Substitutions in a minibinder against a chemotaxis protein

The target is a chemotaxis signal transduction protein from Halobacteroidaceae.

Target sequence: MANTEQMIIFDIGNEKFGIRITRVHEIIRMKEITELPDTSEYFAGIINLRGDIISVIDLRRRFGVKSREDTDETRIIVVGFKGQDVGLIVDAVSEVLHIDPADIDDPPQSMVSIKNNYLIGIAKSEDDMINILDLDNLLESKEDIKIEK

Starting binder sequence: MKIPKRIAEELKKILNELKSKAKSKEAKKLFSEAKDYQYGLAILAAHMAKAEKEKDPKKRKKLLKKLSNQFGETFDEFMETFGEFLKALANQ

Co-folded model of the target and the binder:
Amino acid sequence: MANTEQMIIFDIGNEKFGIRITRVHEIIRMKEITELPDTSEYFAGIINLRGDIISVIDLRRRFGVKSREDTDETRIIVVGFKGQDVGLIVDAVSEVLHIDPADIDDPPQSMVSIKNNYLIGIAKSEDDMINILDLDNLLESKEDIKIEK
Amino acid sequence: MKIPKRIAEELKKILNELKSKAKSKEAKKLFSEAKDYQYGLAILAAHMAKAEKEKDPKKRKKLLKKLSNQFGETFDEFMETFGEFLKALANQ
């Protein structure tokens, strides 16, 4: 059987997002984040992960979801980007799903509220719509993510 | 490398079947910890499948050895946590 695409499914607010599982290095619980001055609103800070300093971005802020408190379900998804690790704060990780690429539709043009420039497409799974995230495009918005120093 | 993917899928199914039985705070906490390890196994299995496609045999062997060791360690942690989860279910 040809490989289907496995996705890590996660929540931000009341919406579900997915990224390709091969882009994920690990999923960790919240750690103490060291905040840095003069960084973008979406940059949560840095963490020390096994001796490596990793930049952490708060996707809840990035997508304009109202401020949410961290809970026991809050996770950091560690992904690879240009040879470095980046952490993404999400409200919860809910599943690992197989998604047939043929079931990924173009985003509807009416999805203005989700900043649709960062979506590859929309997949339907049971009763949920899953926003398939364009991780490279999200992280290539580098002027918003980079630490200016 | 189909065995790690099958293991991760079977553990996913078993946990999902038991989710509704976790009623106490302890059982729910242990379920969440077991799910984290199950996600880790799925991630490692996917990277192992990708590593099988590496064309350089020496690089492929090094990648698969590292990933297999990590998979085994994560599997052991899952089994320990899952055992505690089952004990918590029995004590509800």

Every structure and effect described here comes from computational prediction rather than measurement.

The first design carries I43M and ranks far lower than the starting binder, our baseline. In the binder's second helix, I43 nestles against target I8, I21, V24 and I27. With methionine, the binder cannot be placed reliably, so this hydrophobic patch may suit a compact side chain better than a long, flexible one.

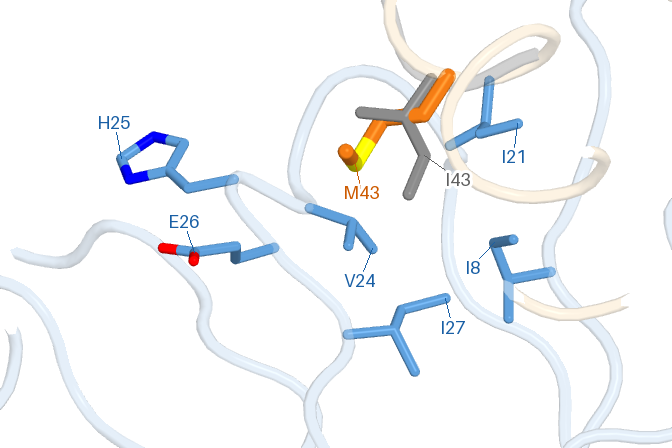
I43M is shown with the old side chain in gray, the new in orange, and target I8, I21, V24, H25, E26 and I27 in blue. Only one of the repeated predictions is pictured each time, with dashes for its possible hydrogen bonds; the description keeps to bonds found in a majority of the models.

H47Y, a turn further along the helix, is strongly disfavored by the calculation. The histidine rests against target T22 and hydrogen-bonds to the backbone of V24. Tyrosine yields no trustworthy complex, perhaps because its longer ring cannot put a polar atom in the same place.

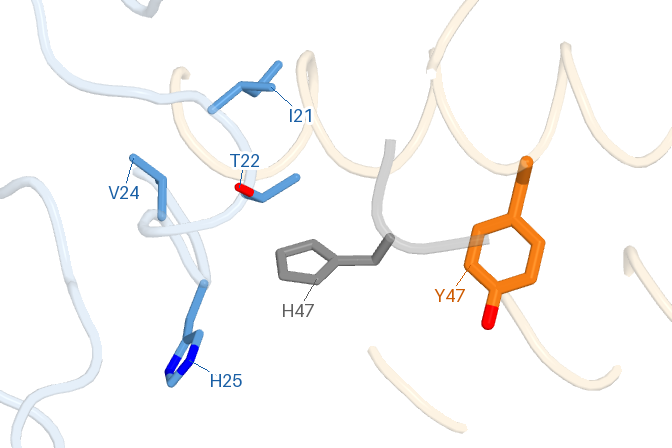
H47Y is laid onto the earlier pose beside target I21, T22, V24 and H25.

With Y39L, also in the second helix, predicted affinity falls sharply. The tyrosine lies against target I27, V93, E95 and V96 and hydrogen-bonds to the backbone of V93 and S94. Leucine's shape may fit these strands poorly, though its complex is too uncertain to read contacts from.

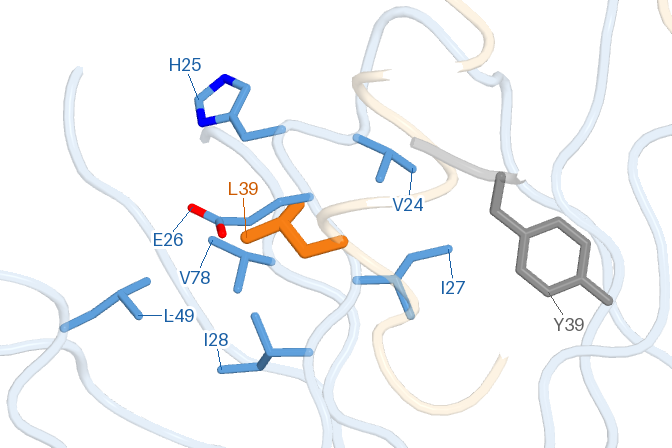
Y39L is laid onto the earlier pose, with target residues including V24, H25, E26 and I27.

H47L underperforms badly in silico. Leucine offers hydrophobic bulk but cannot replace histidine's hydrogen bond to the target V24 backbone, a plausible reason why no dependable binding arrangement emerges.

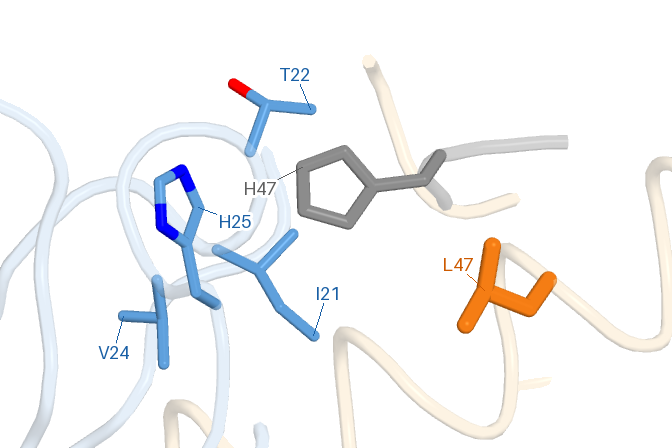
H47L is superimposed on the earlier pose near target I21, T22, V24 and H25.

I43F is predicted to diminish binding greatly. The binder's placement again becomes uncertain. An aromatic ring is probably too bulky for the space isoleucine occupies among target I8, I21, V24 and I27.

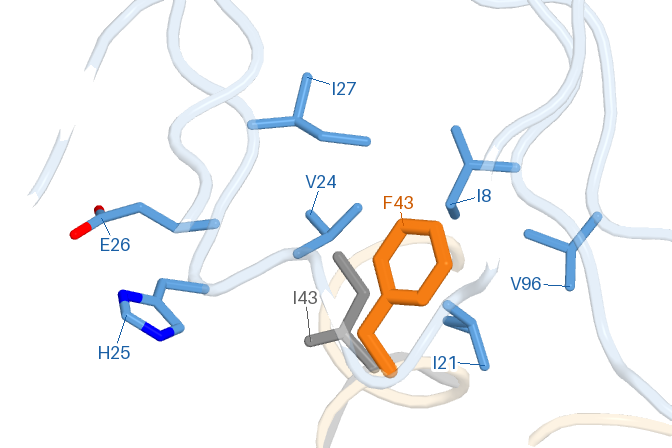
I43F is superimposed on the earlier pose, with target residues including I8, I21, V24 and I27.

T74V, in the binder's third helix, leaves the ranking essentially unchanged. Neither residue keeps a contact with the target. Binder K50 now leans on target T22, without evident benefit, and the substitution is not retained.

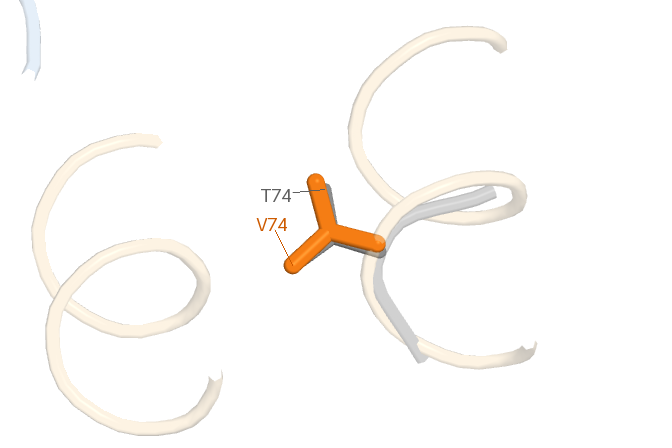
T74V is shown with no target residue near enough to draw.

The calculation heavily disfavors H47Q. Glutamine can form hydrogen bonds, yet here it only brushes target V24 and H25, reproducing neither histidine's backbone bond nor its packing against T22. Binder Y39 also loses its bond to the target S94 backbone, and binder A46 parts from target I21. A new hydrogen bond from binder E9 to target Q6 and a salt bridge from binder K35 to target E95 do not compensate. Histidine's geometry appears to matter along with its polarity.

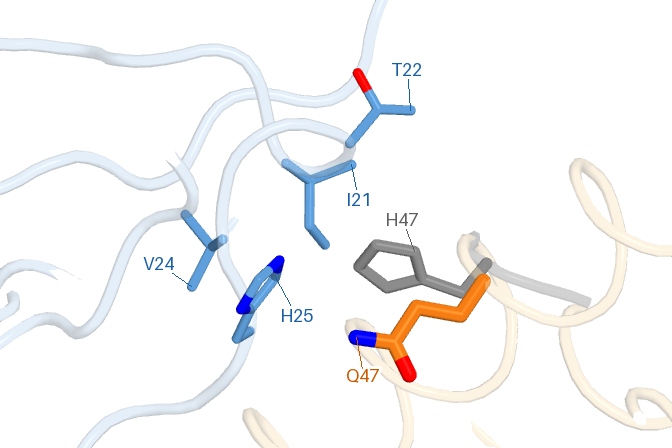
H47Q appears with target I21, T22, V24 and H25.

Y39D ranks far below the baseline, which is still the starting binder. No credible complex is predicted. Aspartate would trade the tyrosine ring for a negative charge near target E95 and the nonpolar I27, V93 and V96, a likely mismatch.

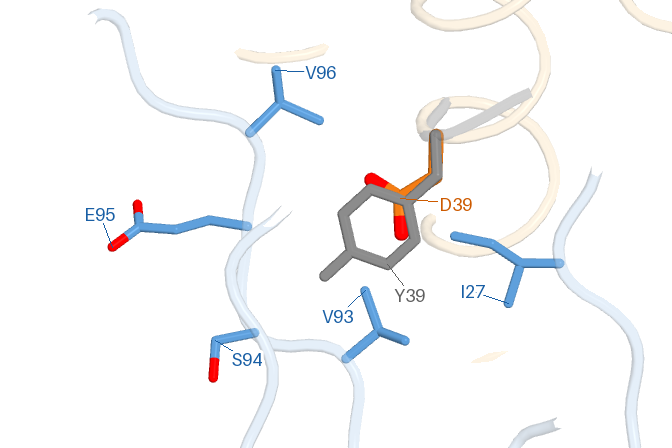
Y39D appears with target I27, V93, S94, E95 and V96.

Y39I outperforms the starting binder in silico and becomes the baseline. Isoleucine gives up tyrosine's backbone hydrogen bonds and only grazes target I8, I27 and V93 through V96. Meanwhile, binder K35 gains a hydrogen bond to the target V93 backbone and settles against S94, while binder S32 loses its bond to target R29. The light contacts at position 39 do not themselves explain the gain. Isoleucine, which branches closer to the backbone than leucine, may fit here while leaving room for K35.

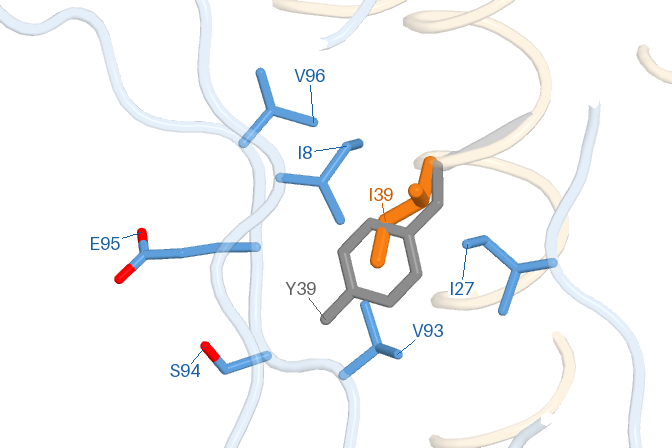
Y39I is shown among target I8, I27, V93, S94, E95 and V96.

Adding I43L to this baseline makes predicted affinity fall steeply. Leucine still meets target I21, V24 and I27 and picks up E26, and binder I39 closes on target V93, but the packing between position 43 and target I8 is gone. Taken with methionine and phenylalanine, this suggests that the patch selects for isoleucine's particular shape.

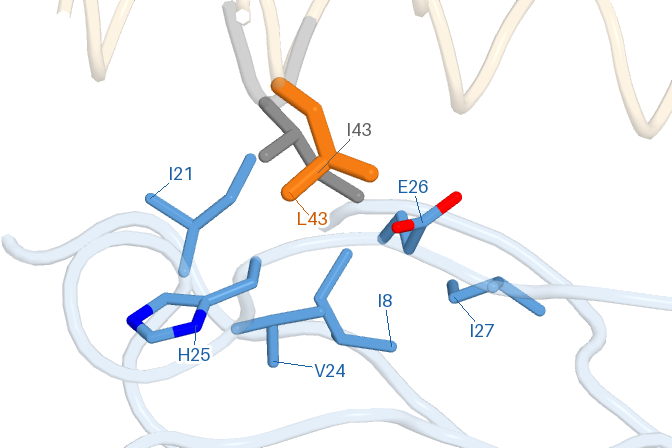
I43L is shown among target I8, I21, V24, H25, E26 and I27.

K2H ranks about level with the baseline and is not kept. The position lies in a loop at the binder's N terminus, where neither side chain engages the target consistently.

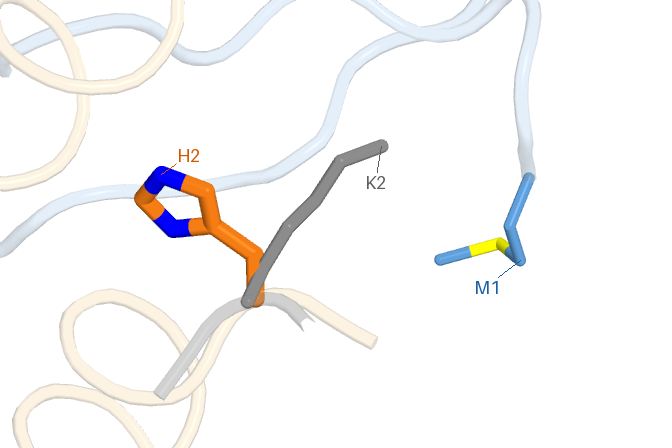
K2H is drawn with target M1.

I39A underperforms by a wide margin in silico. Of isoleucine's spread of light contacts, alanine retains only a faint touch on target I27, and binder K35 stops resting against target S94. A methyl group seems too small to cover this surface.

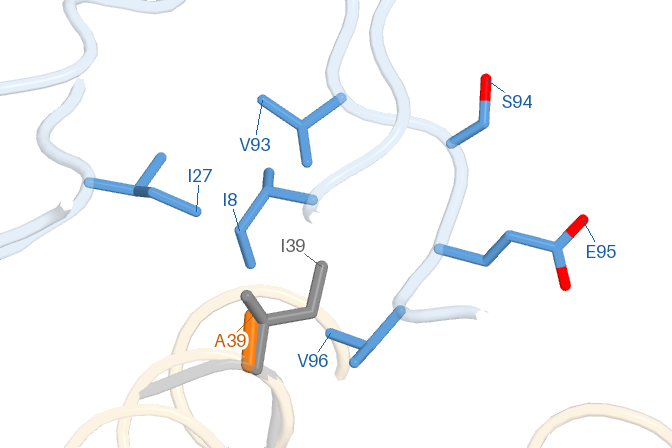
I39A is drawn with target I8, I27, V93, S94, E95 and V96.

For D36E, in the second helix, the ranking is much lower. Glutamate preserves aspartate's salt bridges to target R29 and R75. However, binder S32 loses its hydrogen bond to target R75, and binder K35 lets go of target V93 and S94, although binder K50 reaches target T22. The extra methylene probably keeps the charges paired at the cost of displacing neighboring contacts.

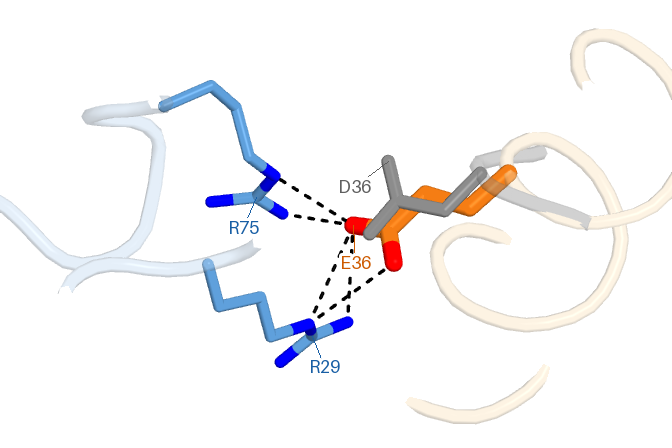
D36E is seen beside target R29 and R75.

G40N is predicted to boost binding, and it joins Y39I in the baseline. The glycine, in the second helix, has no lasting target contact, whereas asparagine lies against target E26 and hydrogen-bonds to the I27 backbone. Binder D36 and I39 now also press on target I27, while binder I43 exchanges that residue for target H25. The amide appears to fill unused space and satisfy a backbone group on the target strand.

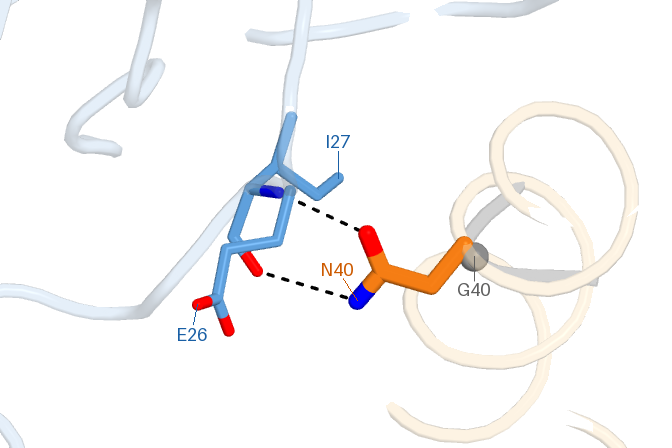
G40N is seen beside target E26 and I27.

A46G is disfavored by the calculation relative to this new baseline. Alanine's methyl group sits against target I21, while glycine merely skims T22. The lost packing may account for the decline, as may glycine's tendency to loosen a helix, and alanine stays.

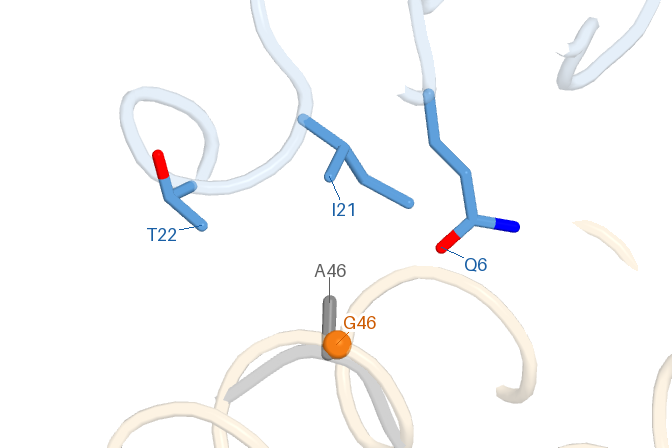
A46G appears with target Q6, I21 and T22.

With K50E, predicted affinity holds roughly steady. Glutamate at this second-helix position rests on target T22, where the baseline's lysine has no persistent contact. The added contact brings no clear advantage, and the substitution is not carried forward.

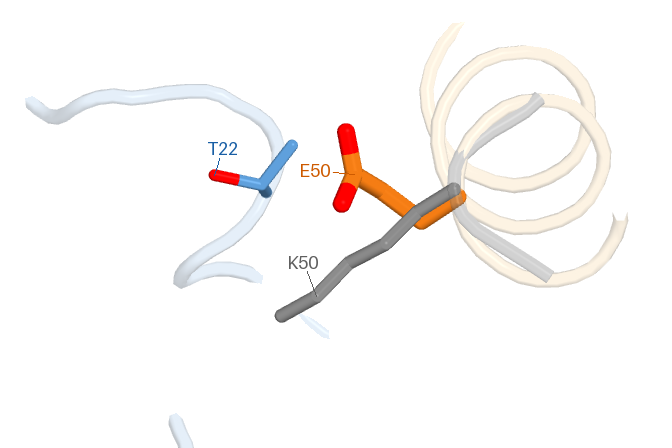
K50E appears with target T22.

The best design overall is Y39I+G40N, which ranks far higher than the starting binder and has a confidently predicted interface.

Final binder sequence: MKIPKRIAEELKKILNELKSKAKSKEAKKLFSEAKDYQINLAILAAHMAKAEKEKDPKKRKKLLKKLSNQFGETFDEFMETFGEFLKALANQ

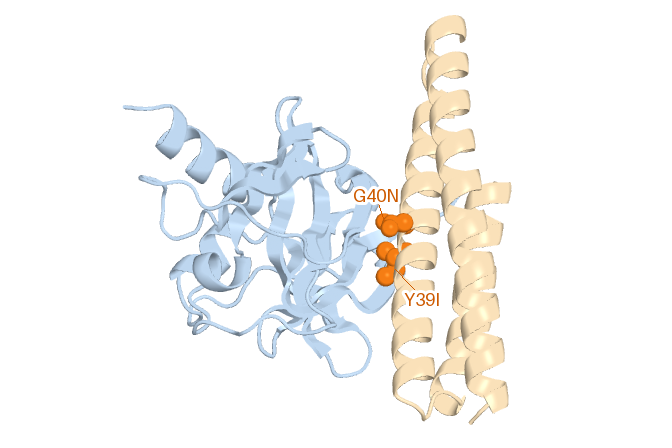
The whole final complex shows the target in pale blue and the binder in pale orange, with the Y39I+G40N side chains as orange spheres.

The predictions favor a binder whose second helix combines closely fitted nonpolar side chains with hydrogen bonds to the target backbone. They prefer isoleucine at binder position 43, against target I8, I21 and V24 through E26, and at 39, against target I27 and E95. Small alanines at binder 42 and 46 meet target V96 and I21, respectively. For backbone bonds, they favor asparagine at binder 40, paired with target I27, and histidine at 47, paired with target V24. A short acidic side chain at binder 36 suits target R29 and R75.

Other binder residues support the modelled interface but are untested by substitution. K35 bonds to the backbone of target V93 and S94, S32 to target E73 and R75, and E9 to target H98, while K12 pairs with target E95 and the V96 backbone.

The calculations argue against reshaping or enlarging binder I43, replacing H47, lengthening D36, stripping the methyl from A46, or placing leucine, aspartate or alanine at 39. The substitutions tried at binder 2, 50 and 74 make little difference. At the center of this interface, even a swap that conserves charge or hydrophobicity can cost much of the predicted affinity.